Interviewer: The target is a DUF5666 domain-containing protein: MVAPLAFAQTKKTKVQQTTATQPAATTATATSSIAGTVRKYEPGKTMLIDSTQGALSFALGADARIVDNAGNAVTSPLKPGERVRVYYAGTNQNRTVARLVVED

The starting design is a 93-residue minibinder: SNDDILIAVADIGNMVFDGDISPEEAVRQFDAWAEANGLPMSSRVFKRSRLFLIRLAEAAEYYRKRGDREGFARTQARIIDEMIRFLRAAAAQ

Predicted structure:
């Protein structure tokens, strides 16, 4: 799958360090989290959620850990309307899920 | 596919709200996305989705100038709801 690279390259590029703590190409160390409601979910590809910060998209790598509140693996595809907390690395349209908790 | 178009519109709208691009640049970026992803610019899906994007970009600029993220998020959610209804209707025809 080609990563969804938004065409926006920031023109206001200030020289800046990577904001995520040691982001990995295949497995991200989460630096942020946000709760929201699933809008679209494509297993192993992408997810879109509604949040208080707007509609946010996430890349779902093969290594993303999807669990329930008890920590048990969730193997069924998430459905629109499910509430989740997403632990991710990256910013702007380049967010990669490290861990996703289905909150009922 | 059509799920990717929702993500593209949402992402581009967010870039306008964040001040990264203008509403005019948002339209150019949506057109470039459609070409890169094989969505024909003559299609009804493209033409209607472009109108949703224009509306979202204008709202993003409006709320950005007022510092009103919650207002933007509510308006974006409403526009995305309308897009989903349109895409479902288009697929059913």
């Amino acid at each position: 799958m080609v990563a969804p690279l938004a065409f926006a390259q920031t023109k206001k590029t200030k020289v800046q360090q990577t904001t995520a703590t040691q982001p990995a190409a295949t497995t991200a160390t989460a630096t942020s989290s946000i709760a929201g409601t699933v809008r679209k979910y494509e297993p192993g590809k992408t997810m879109l959620i509604d949040s208080t910060q707007g509609a946010l998209s996430f890349a779902l790598g093969a290594d993303a850990r999807i669990v329930d509140n008890a920590g048990n693996a969730v193997t069924s595809p998430l459905k629109p309307g499910e509430r989740v907390r997403v632990y991710y690395a990256g910013t702007n349209q380049n967010r990669t899920v490290a861990r996703l908790v289905v909150e009922d | 596919s059509n799920d990717d178009i929702l993500i593209a519109v949402a992402d581009i709208g967010n870039m306008v709200f964040d001040g990264d691009i203008s509403p005019e640049e948002a339209v150019r970026q949506f057109d470039a996305w459609a070409e890169a992803n094989g969505l024909p610019m003559s299609s009804r899906v493209f033409k209607r989705s472009r109108l949703f994007l224009i509306r979202l970009a204008e709202a993003a600029e409006y709320y950005r100038k007022r510092g009103d993220r919650e207002g933007f998020a509510r308006t974006q959610a409403r526009i995305i709801d309308e897009m989903i209804r349109f895409l479902r209707a288009a697929a059913a025809q």

Where do they meet?

Designer: Binder helices 1 and 4 lie against target strands bearing R39, K40, E42, T46, L48, A55 and S57, and loops containing S51 to G54, N92 and Q93. All structures and outcomes here are computed, not measured.

Interviewer: Does the binder's A73N variant hold the target as well as the start?

Designer: No, it is predicted to hold far less well. A73, on helix 4, grazes the target's S51 to G54 loop. The variant has no reliable pose, so contacts cannot explain the drop.

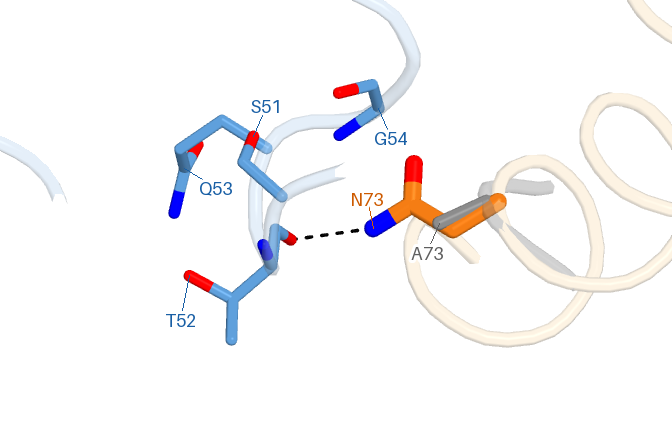
A73N beside target S51 to G54, with the old side chain gray, the new one orange and target residues blue. Throughout, dashed lines are the polar contacts of just the one model drawn; only those that persist from model to model count as bonds in the text.

Interviewer: Which way does binding move with I7L/A77P?

Designer: Sharply downward, in the prediction. Binder I7 rests on target T46, and the backbone of binder A77 hydrogen-bonds to target R39. The variant's placement is uncertain. Proline may disrupt helix 4, but neither mutation is tested alone.

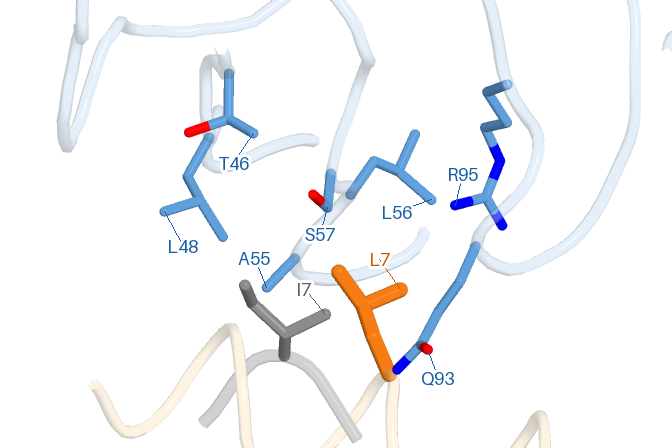
I7L with nearby target residues including T46, L48 and S57.

Interviewer: Verdict on I12L?

Designer: Detrimental to predicted binding. I12, on helix 1, has no lasting target contact, and the variant cannot be placed confidently, so the cause is unclear.

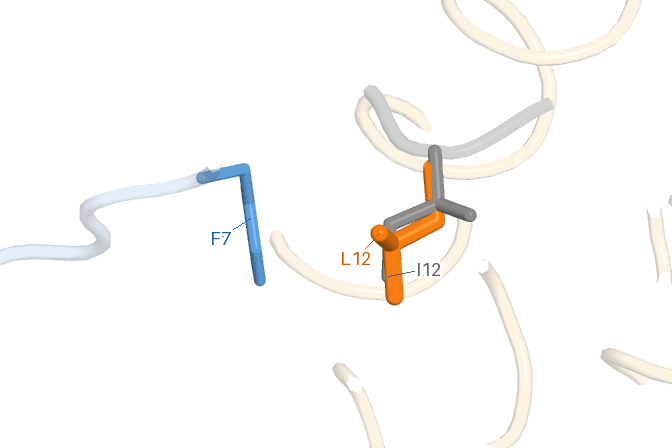
I12L with target F7.

Interviewer: Does the binder attach better after D11S/I84R?

Designer: No, it is expected to attach less well. Binder D11 hydrogen-bonds to target S57 and leans on Q93, while binder I84 brushes target R39. No dependable pose emerges. Serine may be too short, or arginine may be repelled by R39.

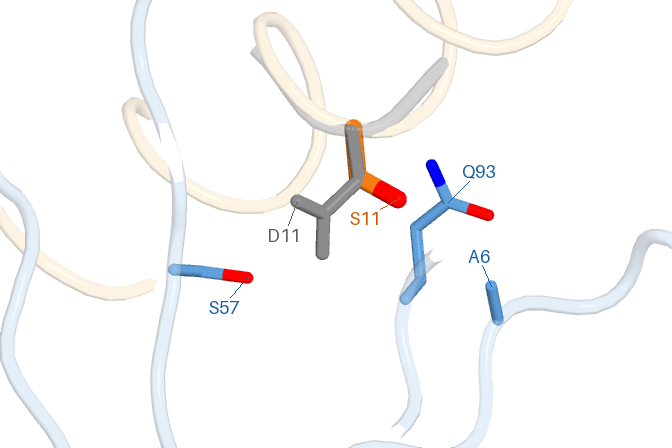
D11S laid onto the earlier pose, with target A6, S57 and Q93.

Interviewer: Tell me plainly whether D11N helps or harms.

Designer: It harms predicted binding and leaves the pose unresolved. Asparagine keeps aspartate's size but trades a charged acceptor for a neutral amide, suggesting that the hydroxyl of target S57 prefers the carboxylate. The start remains the running best.

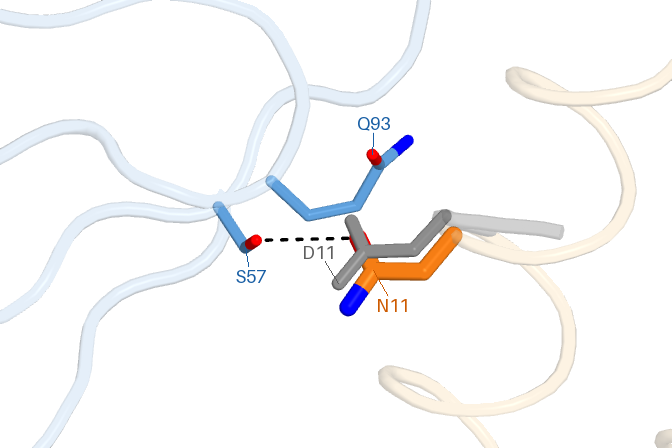
D11N with target S57 and Q93.

Interviewer: Does the A10V variant hold on as well as before?

Designer: Yes, and far better, as modelled. It becomes the running best. On helix 1, alanine scarcely reaches target L48 and A55, whereas valine nestles against both, probably filling a hydrophobic gap. Binder L6 also gains contact with target L48, binder I84 meets target K40, and binder D4 forms a salt bridge with target K45.

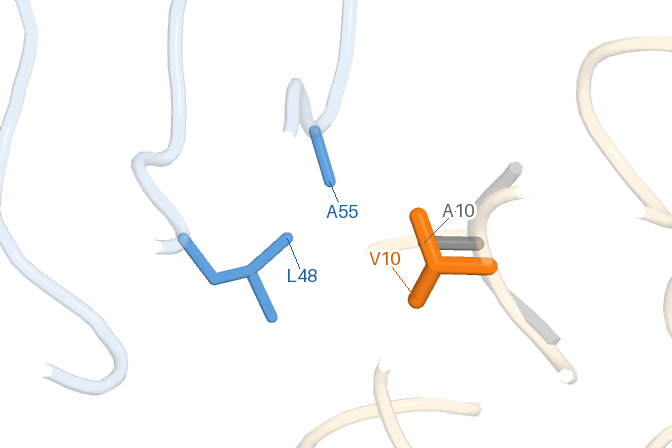
A10V with target L48 and A55.

Interviewer: With V10 in place, which way does I12L move binding?

Designer: Steeply downward, by prediction. Unlike isoleucine, leucine settles against target F7, but the pose shifts and binder D4 loses its bridge to target K45. The new contact may come at the expense of the overall fit.

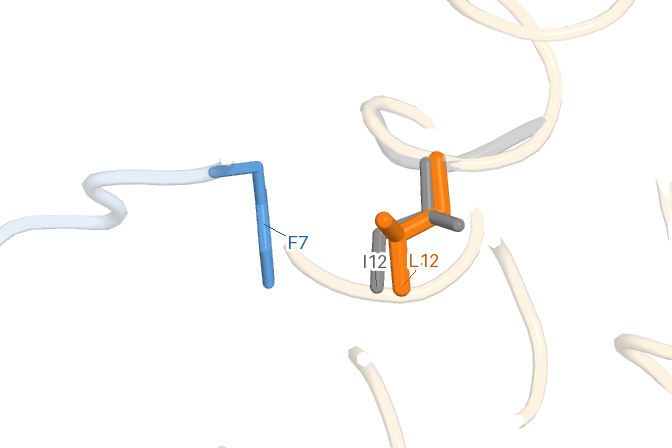
I12L with target F7, the old binder laid onto the new pose.

Interviewer: Verdict on V10W/R69T?

Designer: Strongly detrimental to modelled binding. The binder sits differently, with tryptophan spread over target K40, E42, T46, M47 and L48, away from A55. Binder R69 hydrogen-bonds to target Q53, whereas threonine touches target K45. An oversized ring, the lost loop bonds, or both could be responsible.

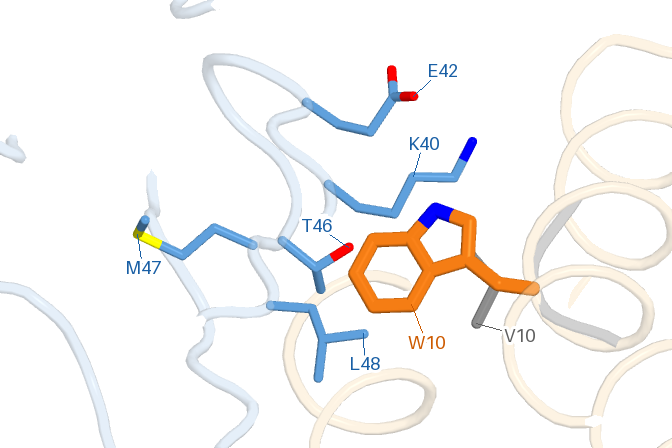
V10W with target K40, E42 and T46 to L48, the old binder laid onto the new pose.

Interviewer: Does adding A73N to the V10 design make it attach better?

Designer: Yes, it is predicted to attach better and becomes the running best. Where alanine only skims the loop, asparagine hydrogen-bonds to the backbone of target T52, although binder D3 and D4 give up some contacts. This mutation hurts in round one, so it may need V10 to seat the binder first.

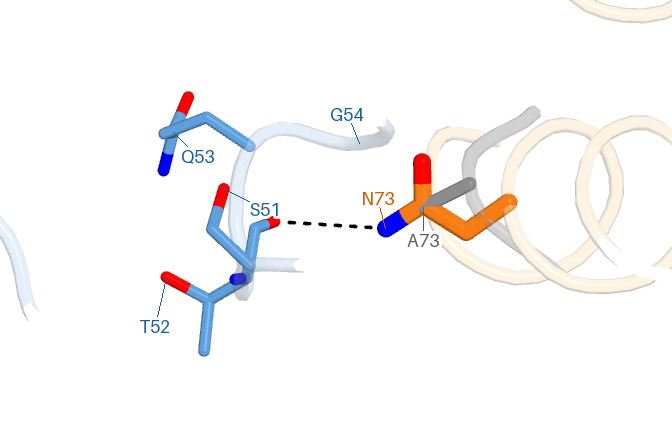
A73N with target S51, T52, Q53 and G54.

Interviewer: Does D81Q help or harm?

Designer: It greatly harms computed binding. D81, on helix 4, forms a salt bridge with target R39, which neutral glutamine hardly contacts. The backbone bond from binder A77 to that arginine also disappears, suggesting that the charge holds R39 in position.

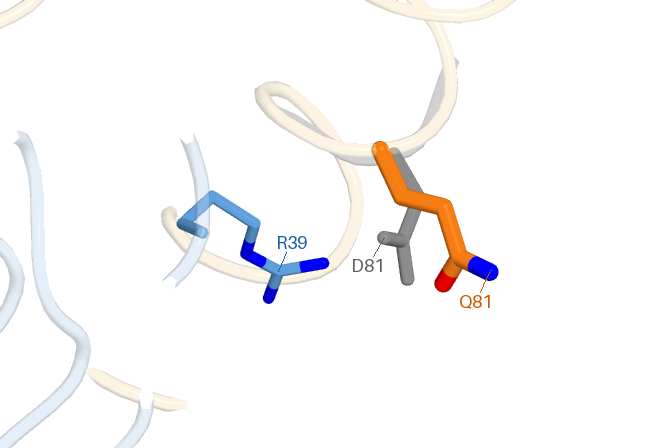
D81Q with target R39.

Interviewer: Does Q76L/I84E hold on as well as the running best?

Designer: No, its predicted hold is far weaker. Leucine still touches target A55 but cannot make glutamine's hydrogen bond to its backbone. Glutamate adds salt bridges to target R39 and K40, where isoleucine simply lies against K40. Meanwhile, binder R69 loosens on target Q53, and binder A77 loses its bond to target R39. Those losses may outweigh the bridges, but the two mutations cannot be separated.

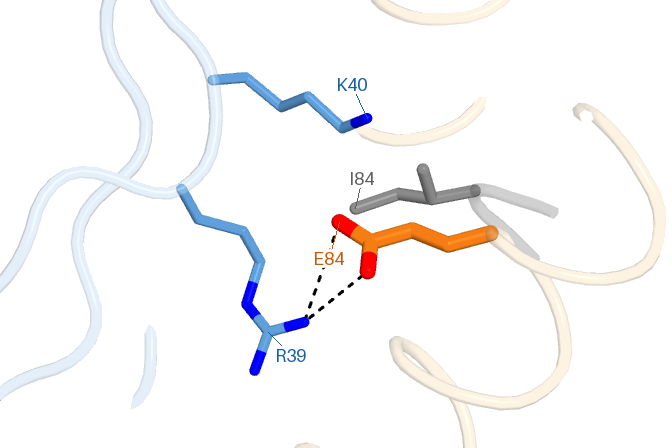
I84E with target R39 and K40.

Interviewer: Which way does binding go with I12L, now alongside V10 and N73?

Designer: Downward, according to the prediction. Leucine again reaches target F7, as do binder D11 and Q29, and Q29 bonds to the backbone of target A8. These added contacts do not explain the decline.

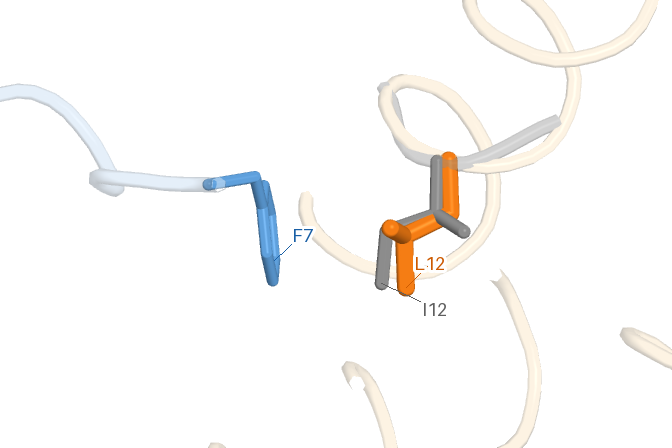
I12L and target F7, with the old binder overlaid on the new pose.

Interviewer: Verdict on D11T/A77T?

Designer: Very detrimental, as computed. The original residues bond to target S57 and R39 respectively, and the variant has no trustworthy pose. Threonine branches close to the backbone and may suit either helix poorly, while position 11 also loses its charge.

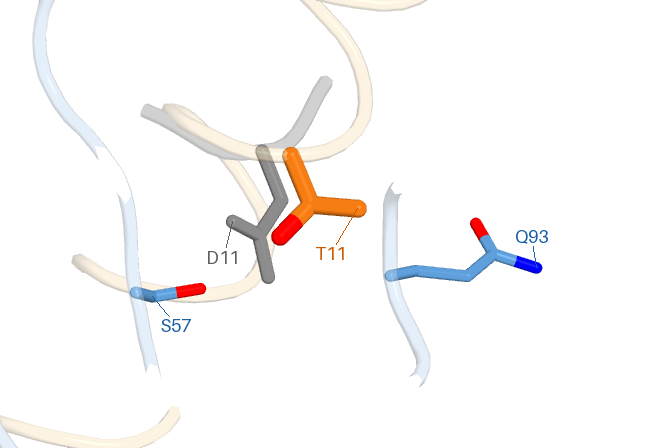
D11T with target S57 and Q93.

Interviewer: Does the binder attach better after I5T?

Designer: No, predicted attachment is about as before. Neither residue at this helix 1 position makes steady contact with the target, and the running best keeps I5.

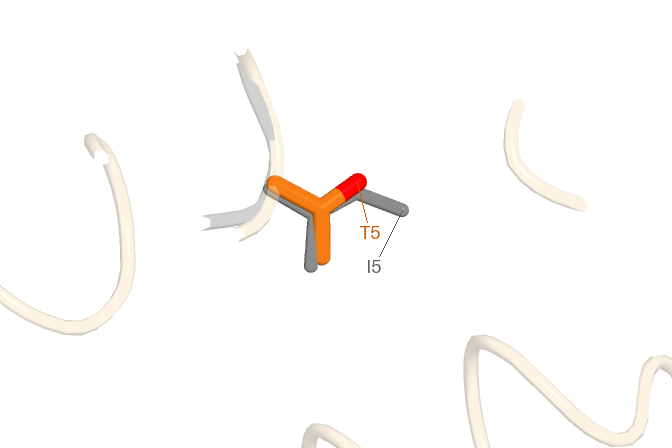
I5T, with no target residue close enough to draw.

Interviewer: Plainly, does A77S/I84D help or harm?

Designer: It helps predicted binding, and both mutations join the running best. Serine hydrogen-bonds to target R39 in place of alanine's backbone bond, and aspartate turns a packing contact with target K40 into a salt bridge. Binder D3 regains packing against that lysine, while binder L6 leaves target L48. Both new residues seem suited to this basic patch, but neither earns the credit alone.

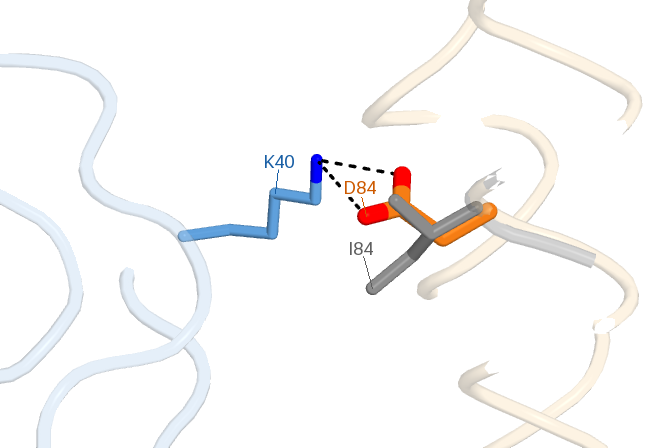
I84D with target K40, the old binder laid onto the new pose.

Interviewer: Does the L6K variant hold on as well?

Designer: No, far less well in the prediction. Leucine, on helix 1, lies against target K40. Lysine lies against target L48 instead, and binder D84 loses its bridge to K40. The added positive charge may push the target's lysine away.

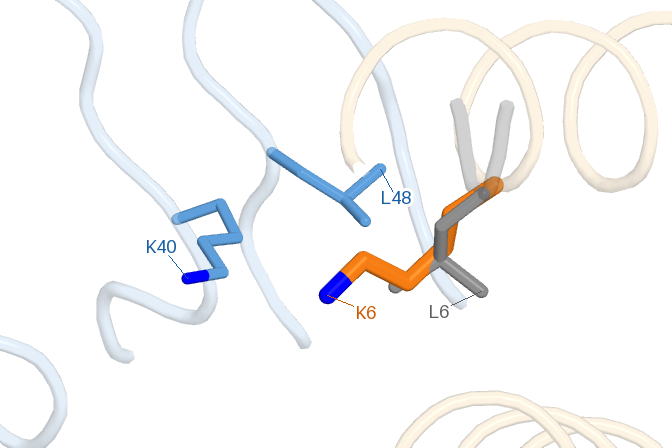
L6K with target K40 and L48.

Interviewer: Which way does S77R move binding?

Designer: Predicted binding stays about flat, so S77 is kept. Arginine trades serine's hydrogen bond for a salt bridge with target D50, but brings positive charge near target R39. Binder D84 gains a bridge to R39, while binder R69 loses packing against target Q53. The gains and losses may cancel.

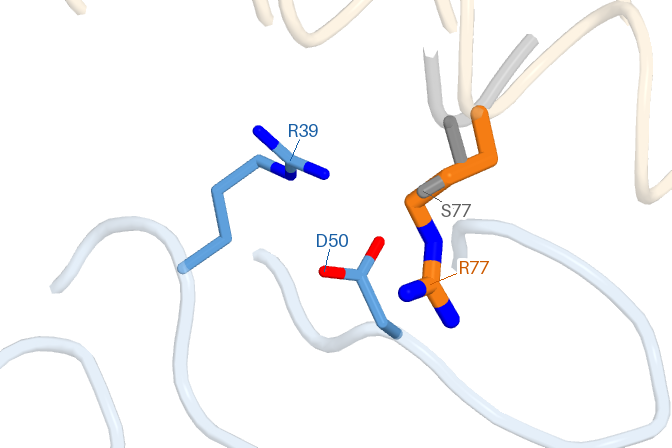
S77R with target R39 and D50.

Interviewer: Which design is best overall?

Designer: A10V/A73N/A77S/I84D, which has a confidently modelled interface and far better predicted binding than the start: SNDDILIAVVDIGNMVFDGDISPEEAVRQFDAWAEANGLPMSSRVFKRSRLFLIRLAEAAEYYRKRGDREGFNRTQSRIIDEMDRFLRAAAAQ

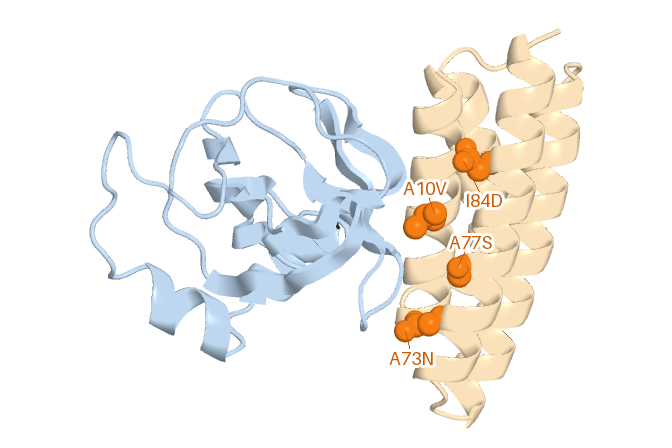
The final complex, with the target pale blue, the binder pale orange and side chains that differ from the start as orange spheres.

Interviewer: What does this target want from a binder?

Designer: On helix 1, the predictions favor a compact hydrophobic residue, V10, against target L48 and A55, with leucine at 6 beside target K40 and aspartate at 11 for target S57.

On helix 4, they favor polar and acidic side chains. Binder R69, N73 and Q76 hydrogen-bond to the target backbone at Q53, T52 and A55, though N73 helps only once V10 is present. Binder D81 supplies an important charge for target R39, and the binder's S77 and D84, favored as a pair, engage target R39 and K40.

The predictions disfavor lysine at 6, asparagine at 11, leucine at 12 and glutamine at 81. Tryptophan at 10 and proline or threonine at 77 are suspect, though seen only alongside other mutations. Extra contacts do not by themselves improve predicted binding, especially when the pose shifts or existing hydrogen bonds are lost.